Side-chain swaps in a minibinder against a Flavobacteriales shikimate kinase

The starting design is a 71-residue minibinder whose two helices, joined by a loop, lie across a mostly helical surface of shikimate kinase from Flavobacteriales.

Target sequence: MILKKIIVLIGYMGCGKTTVGEKLSTKCRLPFLDLDNEIIKNEKKSIEKIFELEGEIYFRKIEYQVLVNSIKNSDNSIISLGGGTPCYYNSMDLLNKYDYIHTVYLKTSPDVLVNRLFEERTERPMIKTIKSQKSLKDFINKHLFERSIYYHKAKSIIKTDNKSPDKIVNEIRKIILA

Starting design: SLREALEATYREAKQDFKENAKALGLTGEEEEEALRRFDREWQAYMKRQLEYERRRRRRRSSSSEEEEEEQ

The predicted pose of the binder on its target:
Amino acid sequence: MILKKIIVLIGYMGCGKTTVGEKLSTKCRLPFLDLDNEIIKNEKKSIEKIFELEGEIYFRKIEYQVLVNSIKNSDNSIISLGGGTPCYYNSMDLLNKYDYIHTVYLKTSPDVLVNRLFEERTERPMIKTIKSQKSLKDFINKHLFERSIYYHKAKSIIKTDNKSPDKIVNEIRKIILA
Amino acid sequence: SLREALEATYREAKQDFKENAKALGLTGEEEEEALRRFDREWQAYMKRQLEYERRRRRRRSSSSEEEEEEQ
């Protein structure tokens, strides 16, 4: 009997979770699930609207509920988390206690994150008002410092700097199939 | 082993934490307090993970597959 396996991608916004997740899905022939999209389906509104209308406490509660339901209802699959998901409700404890769940931290340096996110900042509520790369780097350094303790709880850590998405996918496959 | 894997991850996480603290300009008592909080969280986390593994091993040794699925 083949054991169930769920691959969970974790990392700061801009680390490439969606790109890597979609490519890994194609190569492994596993469905890809983006937790933010599942939350949007469940709430029938965007993440930004949920924050505006209901607030962060409500969002984190729903986020955790959707996470629990997703791992309960999924078979072999790849799931990407939002950047904040690991940081609340001891979600990393939940994910890491099951042998069939393999958490992977896509670790991207602050400089790479700044370069990616500065071009995209108007599409991201947390950073859309930040006007300079220096201010964005200061924000990211502080924000990532607060979050990195949770990200480092992943069962595997892959440094992404200067690597193509295909190389990152191959590294994940080697670790998981090993 | 799980303990060896957790300890290796802890060491990498701690090195990263120290580098990030320096990049933010944390020094002296503020840096030491942040590091103590980091160590407390990681020690507690590793303890919980080792306990989960120990419970799973006991259930498998007693052939308690029904209990395993119910949890």
């Amino acid at each position: 009997m083949i054991l169930k396996k769920i691959i969970v991608l974790i990392g700061y916004m801009g680390c490439g979770k969606t790109t890597v997740g979609e490519k890994l899905s194609t190569k492994c022939r596993l469905p890809f699930l983006d937790l933010d999209n599942e939350i949007i389906k469940n709430e029938k509104k965007s993440i930004e609207k949920i924050f505006e209308l209901e607030g962060e406490i409500y969002f984190r509660k729903i986020e955790y509920q959707v996470l629990v339901n997703s791992i309960k209802n999924s078979d072999n699959s790849i799931i990407s988390l939002g950047g904040g998901t690991p940081c609340y409700y001891n979600s990393m404890d939940l994910l890491n206690k099951y042998d069939y769940i393999h958490t992977v931290y896509l670790k991207t340096s602050p400089d790479v994150l700044v370069n990616r996110l500065f071009e995209e900042r108007t599409e991201r509520p947390m950073i859309k008002t930040i006007k300079s790369q220096k201010s964005l780097k200061d924000f990211i350094n502080k924000h990532l410092f607060e979050r990195s303790i949770y990200y480092h709880k992943a069962k595997s850590i892959i440094k992404t700097d200067n690597k193509s998405p295909d190389k990152i996918v191959n590294e994940i496959r080697k670790i998981i199939l090993a | 082993s799980l303990r060896e894997a957790l300890e290796a991850t802890y060491r990498e996480a701690k090195q990263d934490f120290k580098e990030n603290a320096k990049a933010l300009g944390l020094t002296g008592e503020e840096e030491e307090e942040a590091l103590r909080r980091f160590d407390r969280e990681w020690q507690a986390y590793m303890k919980r993970q080792l306990e989960y593994e120990r419970r799973r091993r006991r259930r498998r040794s007693s052939s308690s597959e029904e209990e395993e699925e119910e949890q």

Binder residues F17, N20, A21, L24 and L26 gather around target F145, while binder D16 pairs with target K107. The second helix rests on target I149, H152 and K153, then continues past D93, N96, K97 and D99. All structures and binding effects described here are computed, and none has been tested by experiment. Each round applies one or more swaps to the best binder so far, called the reference.

1. Q49T replaces a second-helix glutamine that rests against target N96. All told, the variant is predicted to bind more weakly, and it is set aside. Threonine makes no lasting contact, and farther along the helix binder R56 loses its hydrogen bond to the target K97 backbone and binder R60 its salt bridge to target D99. A short, beta-branched side chain may both lack the reach and sit poorly within this helix.

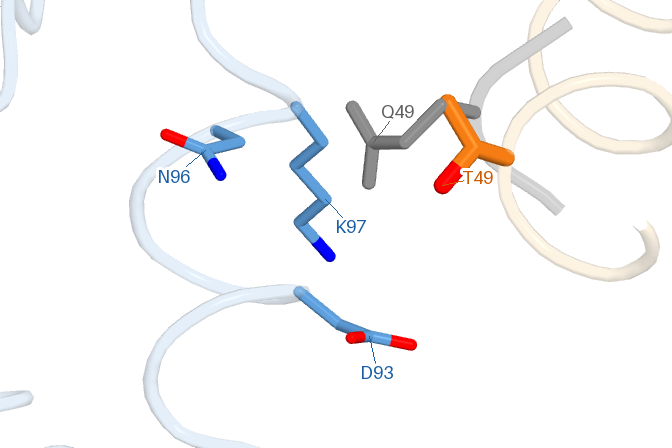
Q49T is shown with target D93, N96 and K97, the old side chain in gray, the new in orange and the target residues in blue. Each close-up shows one of several predicted models, with close polar atoms joined by dashes; a bond that most other predictions lack is treated as absent in the text.

2. E12L changes a first-helix glutamate that grazes target I157, and Q49N shortens the glutamine lying on target N96. For the complex, the pair is predicted to be strongly affinity-reducing, and neither swap is kept. The variant has no reliably modelled placement, so contacts cannot explain the loss or assign it to either swap.

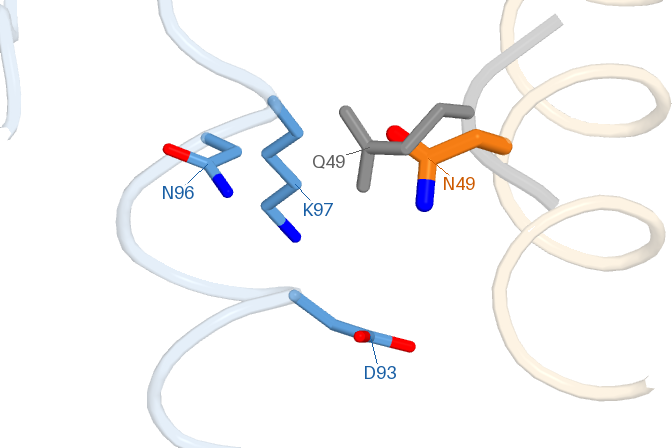
Q49N is shown with target D93, N96 and K97.

3. A21G removes a first-helix methyl group that touches target F145. The prediction is essentially unchanged binding, and the reference stands. Glycine only brushes the ring, and two distant links lapse, from binder Y45 to the target K153 backbone and from binder R60 to target D99. Neither these links nor the methyl group appears essential.

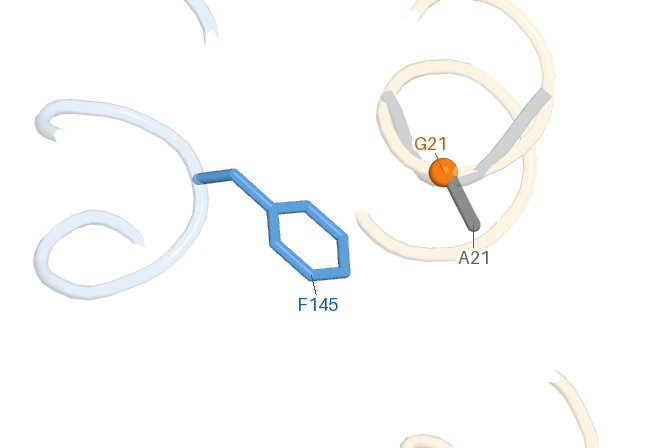
A21G is shown beside target F145.

4. R48Q neutralizes a second-helix arginine that forms a salt bridge with target D93 but lies near the like charge of target K153. Carrying this swap, the binder is expected to attach far less firmly, so arginine stays. No dependable binding arrangement emerges. Pairing with the aspartate plausibly matters more than any repulsion from the lysine.

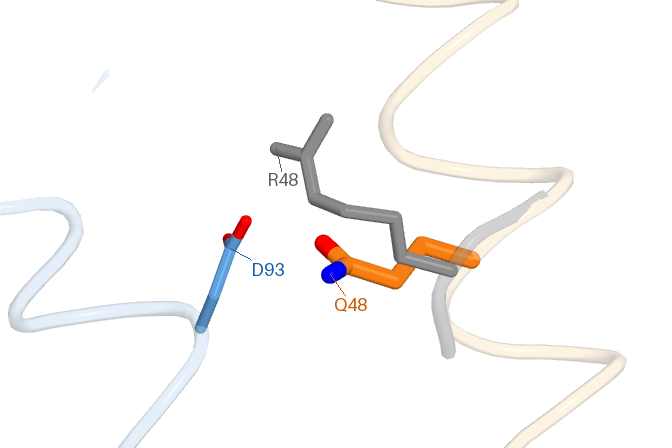
R48Q is shown beside target D93.

5. F17L replaces a first-helix phenylalanine that lies against target F145. The computed consequence for complex formation is a loss, and the swap is dropped. Leucine still meets the target ring, now joined by binder A34, while binder Q49 leaves target N96. A broad aromatic face probably fits there better than a smaller, branched side chain.

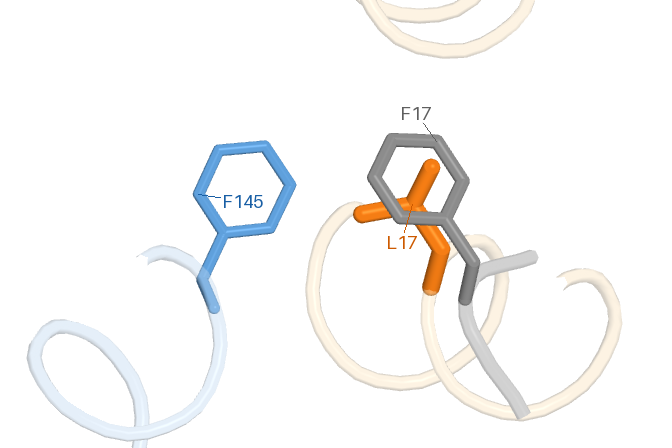
F17L is shown beside target F145.

6. R60I removes an arginine, late in the second helix, that pairs with target D99. The variant's predicted binding roughly parallels that of the reference, which is retained. Isoleucine finds no regular partner, and binder Y45 loses its hydrogen bond to the target K153 backbone. The salt bridge seems dispensable, as ion pairs at the edge of an interface often are.

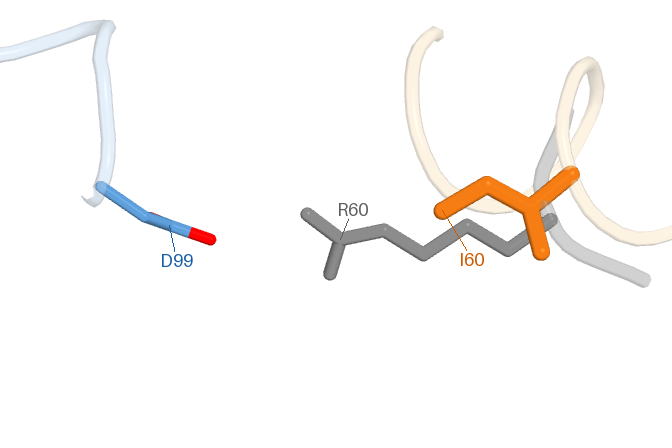
R60I is shown beside target D99.

7. L24I alters a leucine near the end of the first helix that contacts target N141, K142 and F145. Overall, the variant is predicted to bind more strongly, and it becomes the reference. Isoleucine keeps the same neighbours, and binder N20 gains a hydrogen bond to target S148. Moving the branch point may let this end of the helix settle more favourably while staying just as nonpolar.

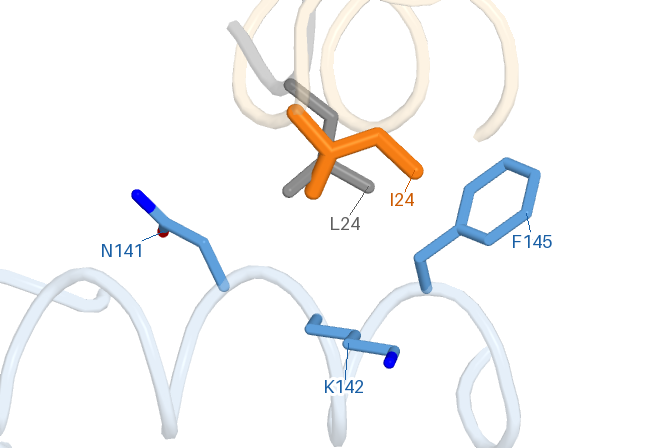
L24I is shown with target N141, K142 and F145.

8. A21V enlarges the alanine on target F145, and R48F replaces the arginine paired with target D93. In the modelled complex the combination sharply reduces affinity, and it is discarded. Valine still touches target F145, as binder A34 now does, while binder R56 no longer rests on target D99. Phenylalanine lies against target D93 but cannot balance its charge. The missing salt bridge is a likely cause, consistent with round 4, although valine may contribute.

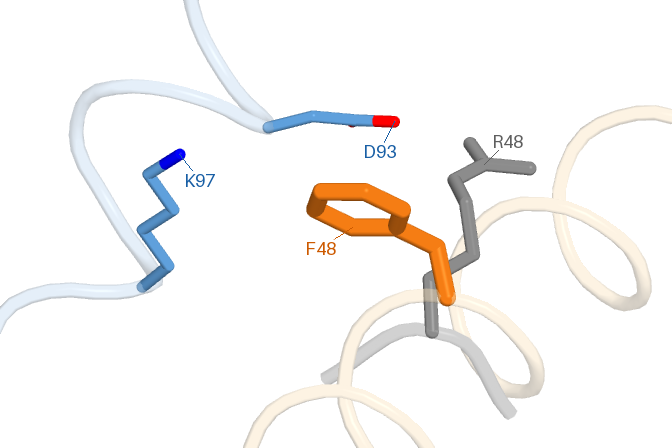
R48F is shown with target D93 and K97.

9. E12Q neutralizes a glutamate that skims target H152, I157 and K159, and A34L enlarges a second-helix alanine at the fringe of target F145. The prediction is reduced binding, so neither is adopted. Glutamine only brushes target K107, I157 and K159, leucine gains no firmer hold on the ring, and binder N20 loses its bond to target S148. Lost charge or poorly accommodated bulk could be responsible.

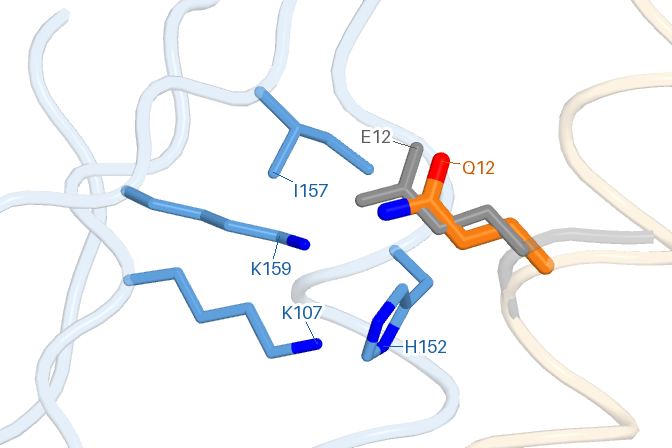
E12Q is shown with target K107, H152, I157 and K159.

10. N20Y replaces the first-helix asparagine that touches target F145 and hydrogen-bonds to target S148. With this swap the binder is expected to attach more firmly, and N20Y joins L24I in the reference. Tyrosine gives up the hydrogen bond but spreads across target P110, L144, F145 and S148. Binder E12 gains a salt bridge to target K107 and binder A34 meets target F145, though binder Q49 loosens from target N96. Covering more of this largely nonpolar patch probably outweighs the lost bond.

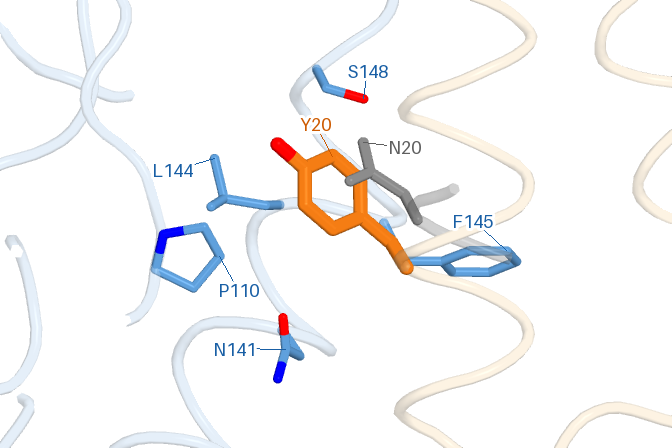
N20Y is shown with target P110, N141, L144, F145 and S148.

11. I24V trims the isoleucine on target N141, K142 and F145. Y45W replaces a second-helix tyrosine that rests on target D93 and K153 and hydrogen-bonds to target N96 and the K153 backbone. The computed consequence is little difference in binding, and the reference is unchanged. Valine keeps the same partners, while tryptophan covers target M92, D93, N96 and K153 without the hydrogen bonds. Wider packing may compensate for them, or the swaps may offset each other.

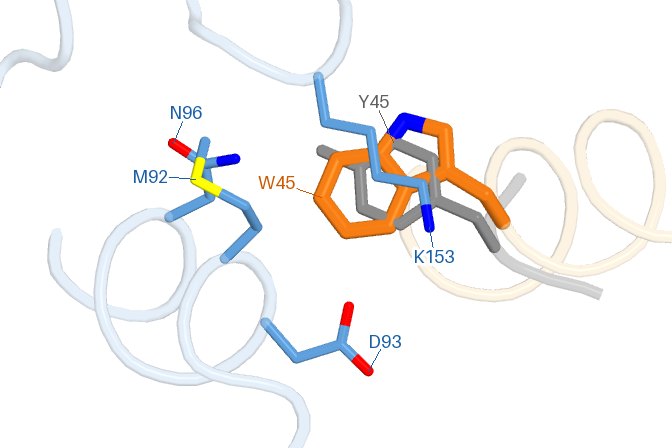
Y45W is shown with target M92, D93, N96 and K153.

12. Y20F removes the hydroxyl from the ring covering target P110, L144, F145 and S148, and Y45R replaces the tyrosine among target D93, N96 and K153. The variant's predicted binding falls far below that of the reference, and both tyrosines stay. Phenylalanine preserves its contacts, whereas arginine lies along target K153 and bonds to the target H152 backbone. The binder shifts, its W42 leaving target I149 and K153 and its R56 losing the bond to target K97. This suggests that position 45 needs a ring, though neither swap is tested alone.

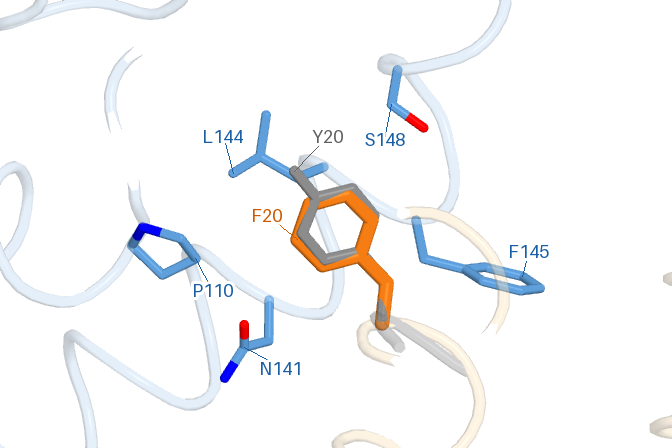
Y20F is shown with target P110, N141, L144, F145 and S148.

13. Y45D changes the same tyrosine beside target D93, N96 and K153, and R48Q replaces the arginine paired with target D93. Taken together, the swaps are predicted to weaken binding greatly, and they are rejected. Aspartate forms a salt bridge with target K153 but brings negative charge close to target D93, which glutamine scarcely reaches. Binder W42 also parts from target K153. The new ion pair apparently cannot repay the lost ring and the exchange of attraction for repulsion.

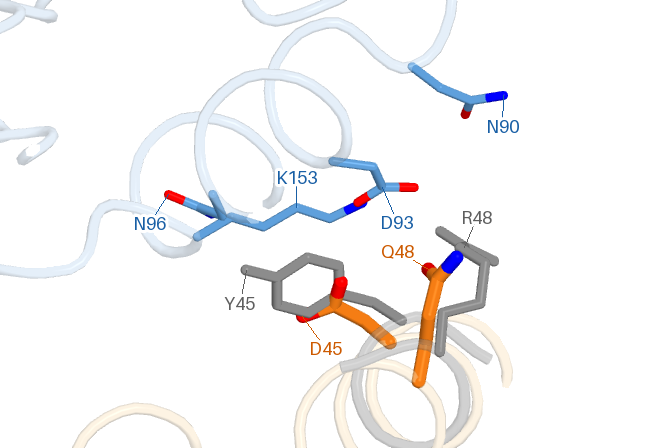
Y45D and R48Q are shown with target N90, D93, N96 and K153.

14. F17A removes the ring lying on target F145, and Q49E puts a charge on a side chain that now only grazes target D93 and N96. For the complex, this is a predicted affinity-reducing change, and it is not carried forward. Alanine still touches target F145, but binder I24 no longer does, and glutamate merely skims target N96. Binder W42 loses target K153, and binder R56 its bond to target K97. Thinner packing would agree with round 5, and an acid near target D93 may add a penalty.

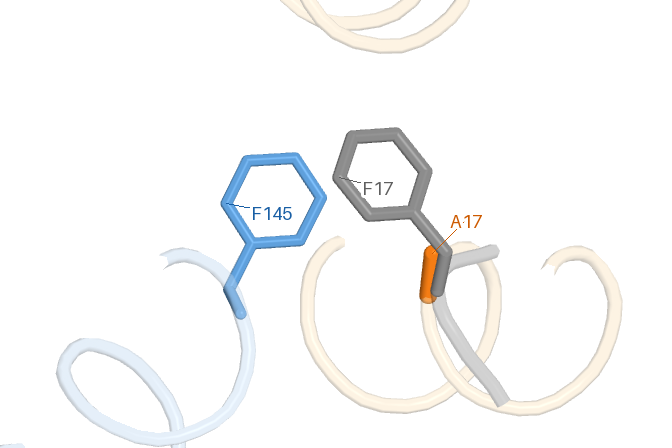
F17A is shown beside target F145.

15. Y10H changes a first-helix tyrosine with no persistent target contact, and Q49M replaces the glutamine grazing target D93 and N96. In predicted binding the variant outperforms the reference, and both swaps are kept. Histidine likewise has no steady partner, while methionine settles against target D93. Its long, flexible, helix-friendly side chain offers the more direct explanation, but an indirect effect of Y10H cannot be excluded.

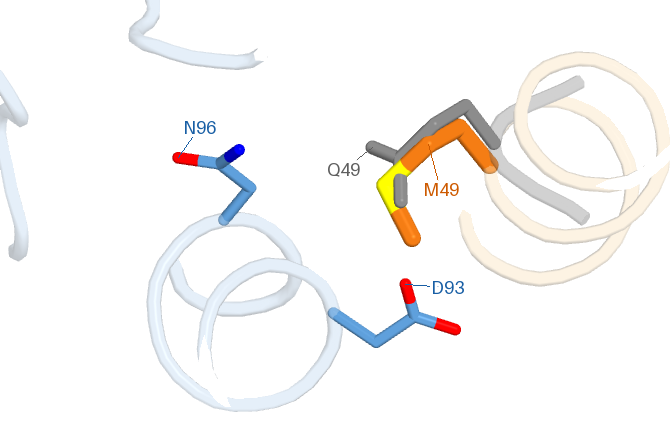
Q49M is shown with target D93 and N96.

The best design overall carries Y10H, N20Y, L24I and Q49M. It is predicted to bind far better than the starting design, and its interface is modelled with confidence.

Final design: SLREALEATHREAKQDFKEYAKAIGLTGEEEEEALRRFDREWQAYMKRMLEYERRRRRRRSSSSEEEEEEQ

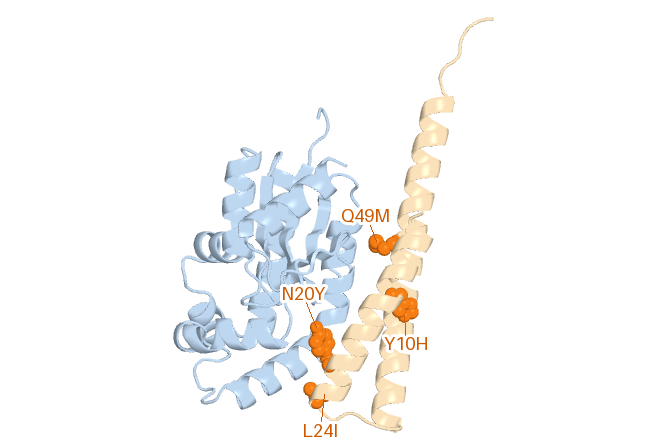
The final complex is shown with the target in pale blue, the binder in pale orange and the side chains that differ from the start as orange spheres.

The predictions favour a binder that holds two chemically different patches. Around target F145 they favour aromatic and nonpolar side chains: phenylalanine at binder position 17, isoleucine at 24, and a tyrosine at 20 that extends to target P110 and L144. Around target D93 and K153 they favour arginine at binder position 48 and a large aromatic residue at 45, with methionine at 49 supported only as part of a paired swap. Binder F38 and W42 cover target I149 between the patches, and binder E12, D16 and R56 supply flanking salt bridges, although no round isolates their contributions.

The models tolerate glycine at binder position 21 and the loss of arginine at 60. They disfavour shrinking binder F17, neutralizing R48 or shortening the side chain at 49, and, on the evidence of paired swaps, replacing the ring at 45 with either charge.